Interviewer: The target is the eukaryotic structural maintenance of chromosomes protein 2-2-like.

Target sequence: MAMFKKAEDKYNNLMSEKDIIENDKSKIKKVIKELDEKKETLNLTWVKVNNDFRSISSTVLPDMMAKLEPPQGCSFLDGLEVWVAFGGVWKLSLSELSGGQRSLEVYIC

Starting minibinder: SDELVRRLRRILKRVGARISDPDRKFRIVEALARVFLAYFRSGGSDDDEDVDRAIEELVEVVRQ

A model of the two together, with the target as the first chain:
């Protein structure tokens, strides 16, 4: 009788620990999903910003082309550079590097 | 963002084809790029204070 009660208590404690672990895993999975959704939103925003920048630049200043691109070997999350071209010759204009959450700055060469 | 683009086109319409000075062209492009970068940093918000400030700077550059 006492041996069965002790085994039942240990089983119930283990099941309680399992439930806590499973709940923590669920919370972690939710955070990962939210981060993935934010990354996709930033990617879509970057694509739209780049397209709109080129469109407006080309329609107002037709002898000049401009674009925003990450530095070589970087993603748009790391920073963006401005490239400017006259007569079809691209020159590096200004670069703006993001140090995590810092503001982007633009310069033209 | 459609409203941002519409505002920027209206501001830049005053520039037209009359700019021959390359330094002025670069200053306008720099100010325009700062508007879009502020907009990107805001997460695509048209009502962001940094976006509004960047637009005001663009207007000032266009007026010179």
């Amino acid at each position: 009788m006492a041996m069965f009660k002790k085994a039942e208590d240990k089983y119930n404690n283990l099941m309680s620990e399992k439930d806590i672990i499973e709940n923590d895993k669920s919370k972690i999975k939710k955070v990962i999903k939210e981060l993935d959704e934010k990354k996709e939103t930033l990617n879509l925003t970057w694509v739209k910003v780049n397209n709109d920048f080129r469109s407006i630049s080309s329609t107002v200043l037709p002898d000049m082309m401009a674009k925003l691109e990450p530095p070589q070997g970087c993603s748009f999350l790391d920073g963006l550079e401005v490239w400017v071209a006259f007569g079809g010759v691209w020159k590096l204009s200004l670069s703006e590097l993001s140090g995590g959450q810092r503001s982007l700055e633009v310069y033209i060469c | 963002s459609d409203e941002l683009v519409r505002r920027l086109r209206r501001i830049l319409k005053r520039v037209g084809a009359r700019i021959s000075d390359p330094d002025r062209k670069f200053r306008i492009v720099e100010a325009l790029a700062r508007v879009f970068l502020a907009y990107f940093r805001s997460g695509g918000s048209d009502d962001d204070e940094d976006v509004d400030r960047a637009i005001e700077e663009l207007v000032e550059v266009v007026r010179q």

Designer: All structures and binding changes here are computed predictions, not laboratory measurements.

Interviewer: The first binder mutant combines p.Leu8Asp, p.Leu12Lys and p.Ala33Thr. The original residues touch target Ile56, Val60, and Phe53 and Val82, respectively. Will the target be bound less tightly?

Designer: Yes, far less tightly, the prediction says. No reliable pose emerges. Charges facing hydrophobic side chains are probably costly, and threonine may crowd its site.

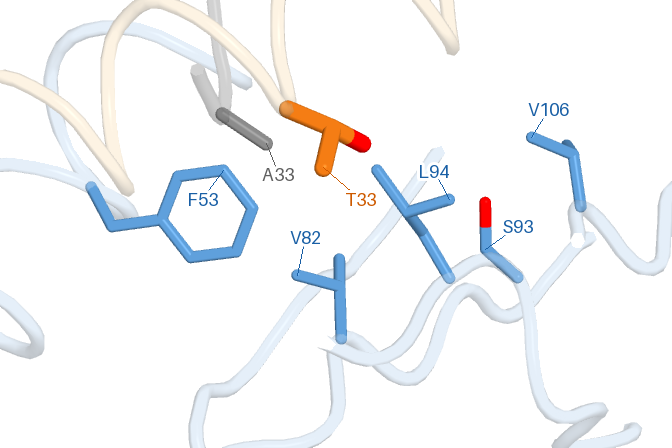
Binder p.Ala33Thr near target Phe53 and Val82, with the old side chain gray, the new one orange and target residues blue. These views use one predicted model apiece and draw its polar contacts as dashes; some don't hold up in repeat predictions, and the text doesn't count them.

Interviewer: Take p.Asp2Ser, p.Phe26Met and p.Ile55Val. Asp2 grazes target Lys48, Phe26 meets target Val84 and Phe86, and Ile55 has no stable contact. Might binding be poorer?

Designer: No, it should be similar, so the starting sequence remains the working design. Met26 still touches target Val84, plausibly standing in as another hydrophobic side chain.

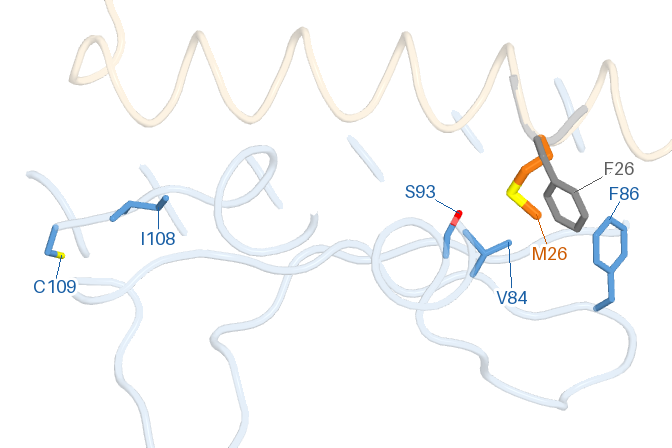
Binder p.Phe26Met near target Val84 and Phe86.

Interviewer: Now p.Leu12Phe, p.Val29Thr and p.Phe36Gln. Leu12 touches target Val60, Val29 target Leu61 and Met64, and Phe36 target Val49, Asp52, Phe53 and Ile56. Would this mutant bind less well?

Designer: Yes, much less well in the model. The binder shifts, with Thr29 against target Met64 and Val84, and Gln36 against target Val49, Phe53 and Leu68. Polar groups probably suit these greasy surroundings badly.

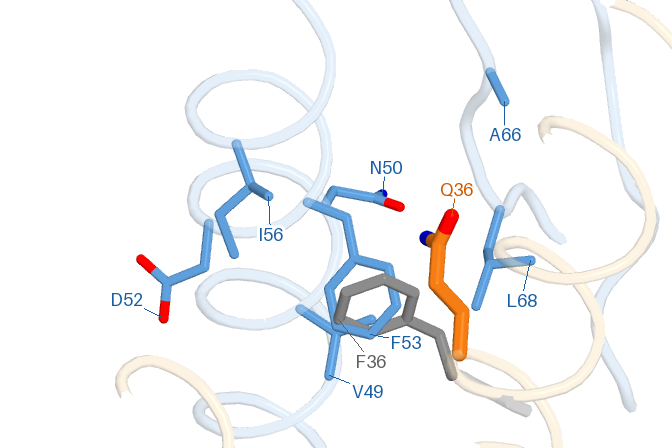
Binder p.Phe36Gln near target Val49, Phe53 and Leu68.

Interviewer: Predict the effect of p.Val15Ala, p.Arg27Ile and p.Glu30Gln. Of the old residues, only Glu30 has a steady partner, target Leu94.

Designer: Complex formation is predicted to be about unchanged. Gln30 still brushes that leucine and the others remain uninvolved, so little seems at stake.

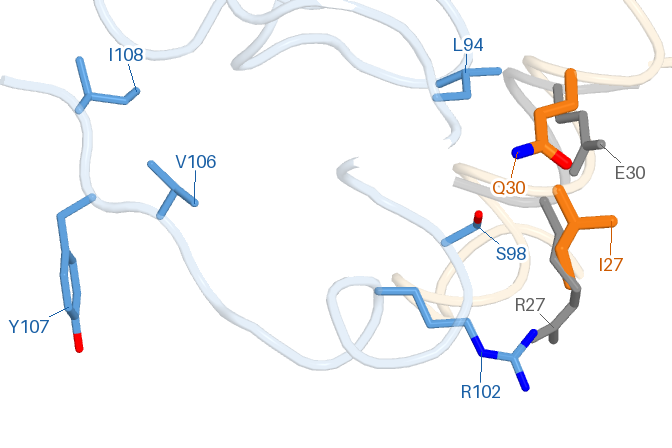
Binder p.Glu30Gln and p.Arg27Ile with target Leu94 and Arg102.

Interviewer: Consider p.Arg9Phe, p.Phe26Val and p.Phe40Trp. Arg9 hydrogen-bonds to target Ser55 and touches Ile56. Phe26 meets target Val84 and Phe86, and Phe40 target Thr45, Trp46, Phe76 and Leu80. Will binding weaken?

Designer: No, predicted binding is about equal, and the working design stands. Phe9 lies on target Ile56 and Thr59, Val26 keeps target Phe86, and Trp40 adds target Val49 and Leu77. Extra packing may offset the lost hydrogen bond.

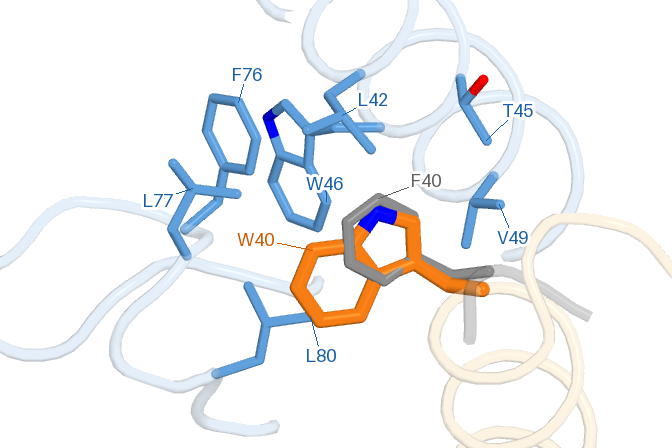
Binder p.Phe40Trp near target Trp46, Phe76 and Leu80.

Interviewer: What about p.Arg9Val, p.Val29Tyr and p.Glu30Asp? The old residues contact target Ser55 and Ile56, Leu61 and Met64, and Leu94, respectively. Might binding suffer?

Designer: Yes, much poorer binding is expected, with no dependable pose. Tyrosine may be too large for valine's place, though any of the mutations could contribute.

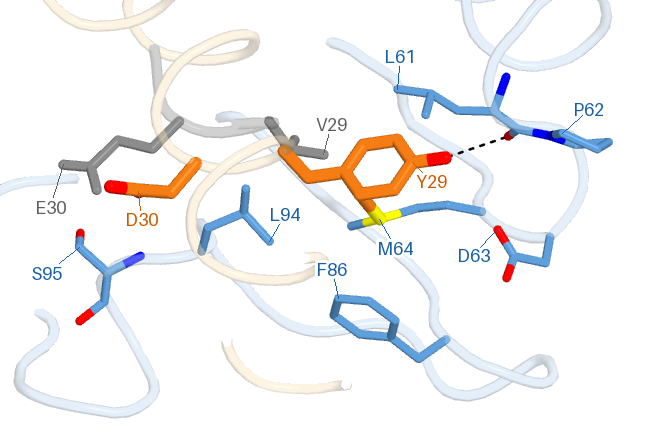
Binder p.Val29Tyr and p.Glu30Asp with target Leu61, Met64 and Leu94.

Interviewer: Try p.Arg9Glu, p.Val29Ala and p.Arg41Tyr. Arg9 contacts target Ser55 and Ile56, Val29 target Leu61 and Met64, and Arg41 skims target Gln101. Would this bind less well than the working design?

Designer: Yes, less well, by prediction. Glu9 loses the hydrogen bond and may be repelled by target Asp52. Ala29 touches target Met64 and Val84 but probably underfills its site.

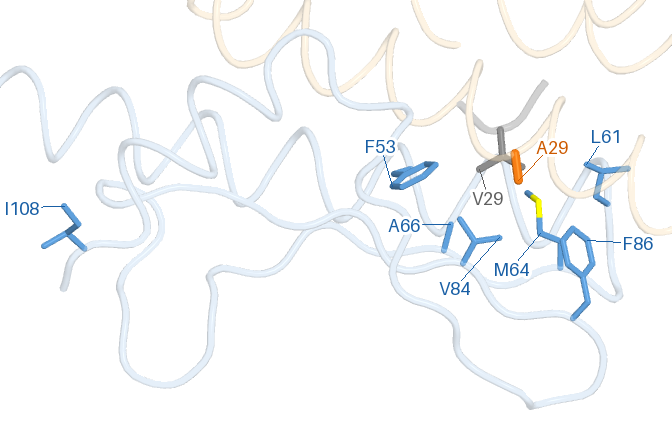
Binder p.Val29Ala near target Leu61, Met64 and Val84.

Interviewer: Predict the outcome of p.Leu12Ala, p.Phe26Met and p.Ala33Gly. Leu12 rests on target Val60, Phe26 on target Val84 and Phe86, and Ala33 on target Phe53 and Val82.

Designer: Complex formation is predicted to be favoured, and this becomes the working design. The pose shifts: Ala12 meets target Thr59, Met26 adds target Met64, and Gly33 only grazes its neighbours. Binder Lys25 hydrogen-bonds to the backbone of target Val60. Smaller side chains may let the helices settle differently, but no mutation earns sole credit.

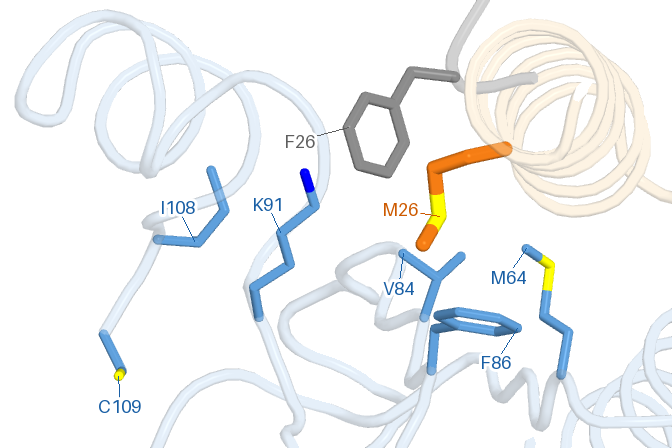
Binder p.Phe26Met near target Met64, Val84 and Phe86.

Interviewer: On that design come p.Ser20Pro, p.Phe36Leu and p.Gly44Leu. Phe36 touches target Val49, Asp52, Phe53 and Ile56, while the two loop residues have no steady contacts. Will the target be held less tightly?

Designer: No, more tightly in the prediction, so these mutations carry forward too. Leu36 keeps target Val49 and Phe53, Leu44 reaches target Thr45, and binder Arg9 gains a salt bridge to target Asp52. The new contacts may help, and Pro20, still off the interface, might stiffen its loop.

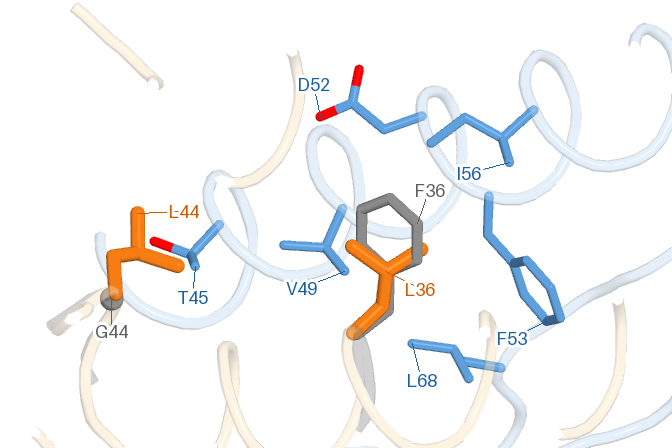
Binder p.Phe36Leu and p.Gly44Leu with target Thr45, Val49 and Phe53.

Interviewer: Next are p.Val5Trp, p.Met26Val and p.Glu30Val. Val5 touches target Asp52, and Met26 target Met64, Val84 and Phe86. Glu30 now meets target Val84 and Ser93 and pairs with Lys91. Might binding be poorer?

Designer: Yes, far poorer binding is expected, and no trustworthy pose appears. Valine at 26 was tolerated in the earlier pose, so tryptophan's bulk or the missing salt bridge may matter more.

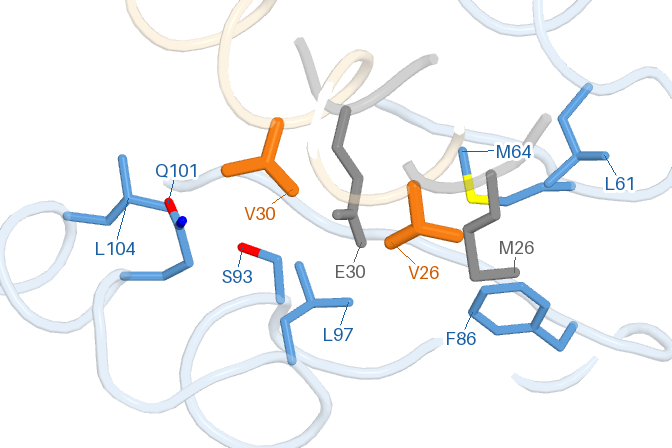
Binder p.Met26Val and p.Glu30Val with target Met64, Phe86 and Ser93.

Interviewer: Take p.Arg9Tyr, p.Lys25Val and p.Leu37Val. Arg9 engages target Asp52, Ser55 and Ile56, Lys25 target Val60 and Leu61, and Leu37 target Leu80 and Val82. Would this bind less well?

Designer: Yes, far less well in the model. Tyr9 keeps packing but loses the salt bridge and hydrogen bond, Val25 lies on target Leu61 and Met64, and Val37 seems too short to pack firmly.

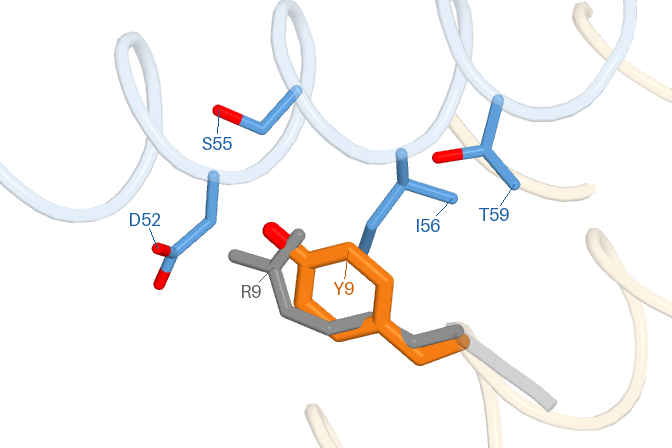
Binder p.Arg9Tyr near target Asp52, Ser55 and Ile56.

Interviewer: Predict the effect of p.Arg9Lys, p.Arg34Lys and p.Leu36Ala. Arg9 has those same partners, Arg34 hydrogen-bonds to target Ser93 and touches Ser95, and Leu36 covers target Val49 and Phe53.

Designer: Complex formation is predicted to be strongly disfavoured. Neither lysine keeps arginine's polar bonds, suggesting that charge alone is insufficient. Ala36 touches target Phe53 and Leu68 but lets go of Val49.

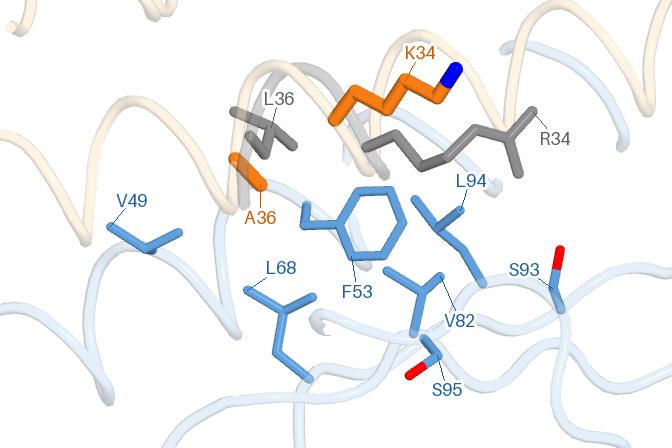
Binder p.Leu36Ala and p.Arg34Lys with target Val49, Phe53 and Ser93.

Interviewer: Now p.Ala12Ser, p.Leu37Phe and p.Glu57Ser. Ala12 touches target Thr59, Leu37 target Leu80 and Val82, and Glu57 nothing consistently. Will binding loosen?

Designer: Yes, the predicted drop is large. Ser12 keeps its partner, but Phe37 leaves target Val82 for Trp46 and Gly79, and binder Glu30 loses its salt bridge. The ring may not fit leucine's space.

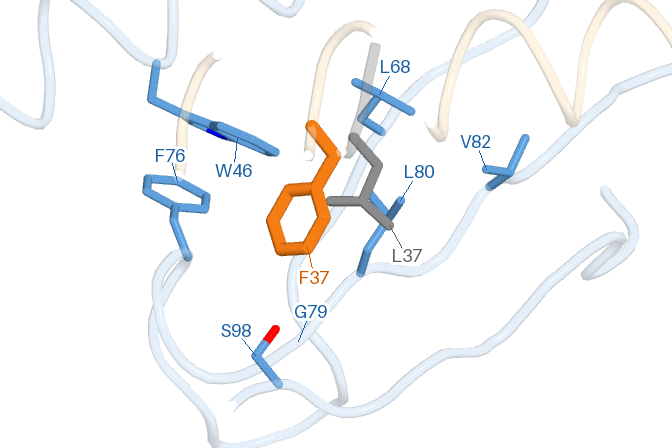
Binder p.Leu37Phe near target Trp46, Gly79 and Leu80.

Interviewer: Consider p.Gly16Asp, p.Gly33Asn and p.Phe40Arg. Gly16 skims target Thr59 and Val60, Gly33 skims target Phe53, Leu68 and Val82, and Phe40 sits on target Thr45, Trp46 and Leu80. Might binding suffer?

Designer: Yes, it should be far poorer, with no convincing pose. The glycines probably leave little spare room, and arginine brings charge to a largely hydrophobic patch.

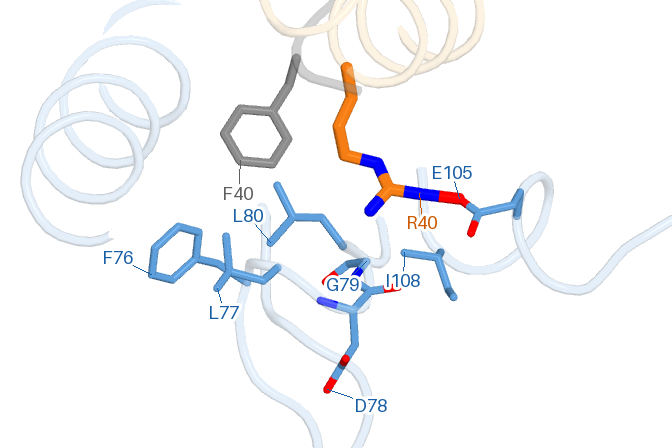
Binder p.Phe40Arg near target Phe76, Asp78 and Leu80.

Interviewer: What about p.Asp2Ser, p.Lys25Arg and p.Leu37Ile? Asp2 pairs with target Lys48 near Asp52, Lys25 touches target Val60 and Leu61, and Leu37 target Leu80 and Val82. Would this bind less well?

Designer: Yes, weaker binding is predicted. Arg25 adds a hydrogen bond to the backbone of target Val60, but Ile37 trades target Val82 for Leu68 and Glu81. Salt bridges from binder positions 2 and 30 vanish, perhaps outweighing the gain.

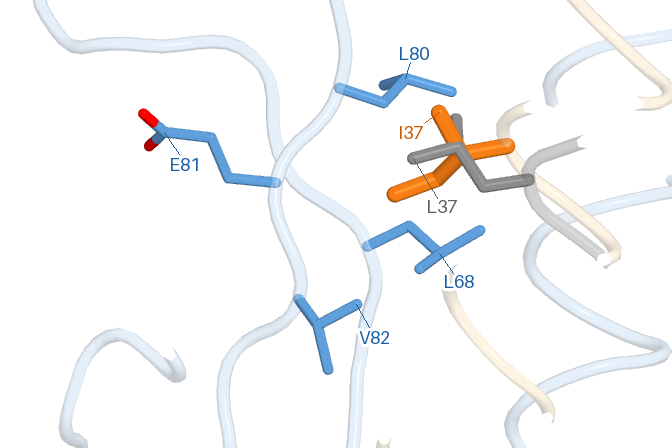
Binder p.Leu37Ile near target Leu68, Leu80 and Glu81.

Interviewer: Predict the outcome of p.Val5His, p.Val29Leu and p.Leu37Trp. Val5 touches target Asp52, Val29 nestles among target Phe53, Ser57, Val60 and Met64, and Leu37 meets target Leu80 and Val82.

Designer: The complex is predicted to be heavily disfavoured, with no reliable pose. Every replacement is larger, so crowding is plausible.

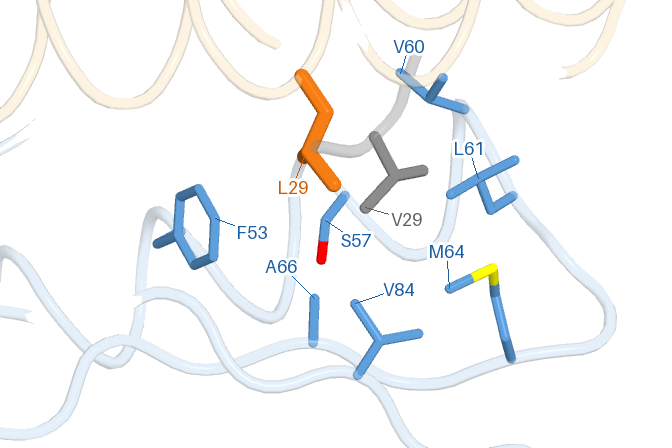
Binder p.Val29Leu near target Phe53, Ser57, Val60 and Met64.

Interviewer: Take p.Lys25Arg, p.Arg41Trp and p.Glu57Asp. Lys25 lies on target Val60 and Leu61, Arg41 brushes target Leu80, and Glu57 has no stable contact. Will the target be bound less tightly?

Designer: Yes, much less tightly in the prediction. Arg25 again bonds to the target backbone, and Trp41 touches target Gly79. The contacts don't readily explain so large a loss.

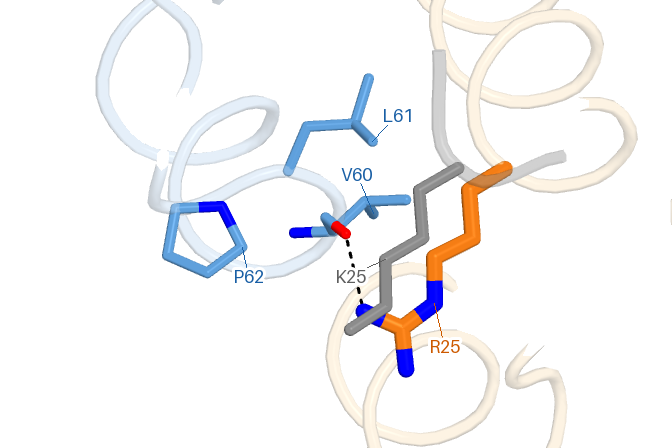
Binder p.Lys25Arg near target Val60, Leu61 and Pro62.

Interviewer: Which design is best overall?

Designer: The one carrying p.Leu12Ala, p.Ser20Pro, p.Phe26Met, p.Ala33Gly, p.Phe36Leu and p.Gly44Leu. It is predicted to bind far better than the start, through a confidently modelled interface.

Final sequence: SDELVRRLRRIAKRVGARIPDPDRKMRIVEALGRVLLAYFRSGLSDDDEDVDRAIEELVEVVRQ

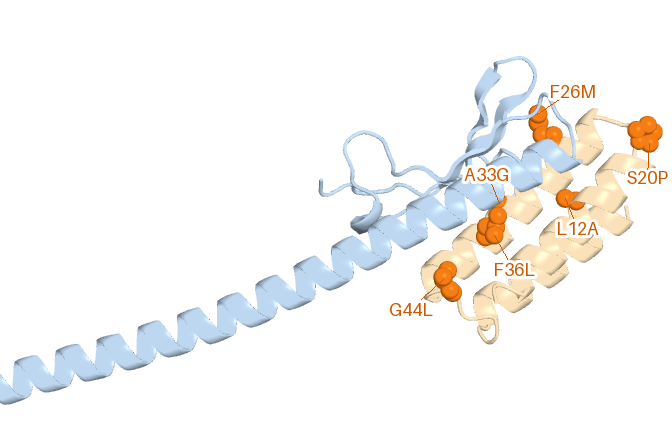
The final complex, with the target pale blue, the binder pale orange and side chains that differ from the start as orange spheres.

Interviewer: What does this target want from a binder?

Designer: Mutations came in groups, so individual preferences are inferences. The predictions favour a well-fitted hydrophobic face on the binder's second helix: Met26 against target Met64, Val84 and Phe86, Val29 and Leu36 against target Phe53, Leu37 against target Leu80 and Val82, and an aromatic at 40 against target Trp46. Leu44 extends that face to target Thr45, while binder positions 12 and 33 do best small.

Around it, they favour long charged side chains: Arg9 for target Asp52 and Ser55, Glu30 for target Lys91, and Arg34 for target Ser93. They argue against polar or charged groups in the hydrophobic face, added bulk at 5 or 33, and even modest changes of shape at 29 and 37.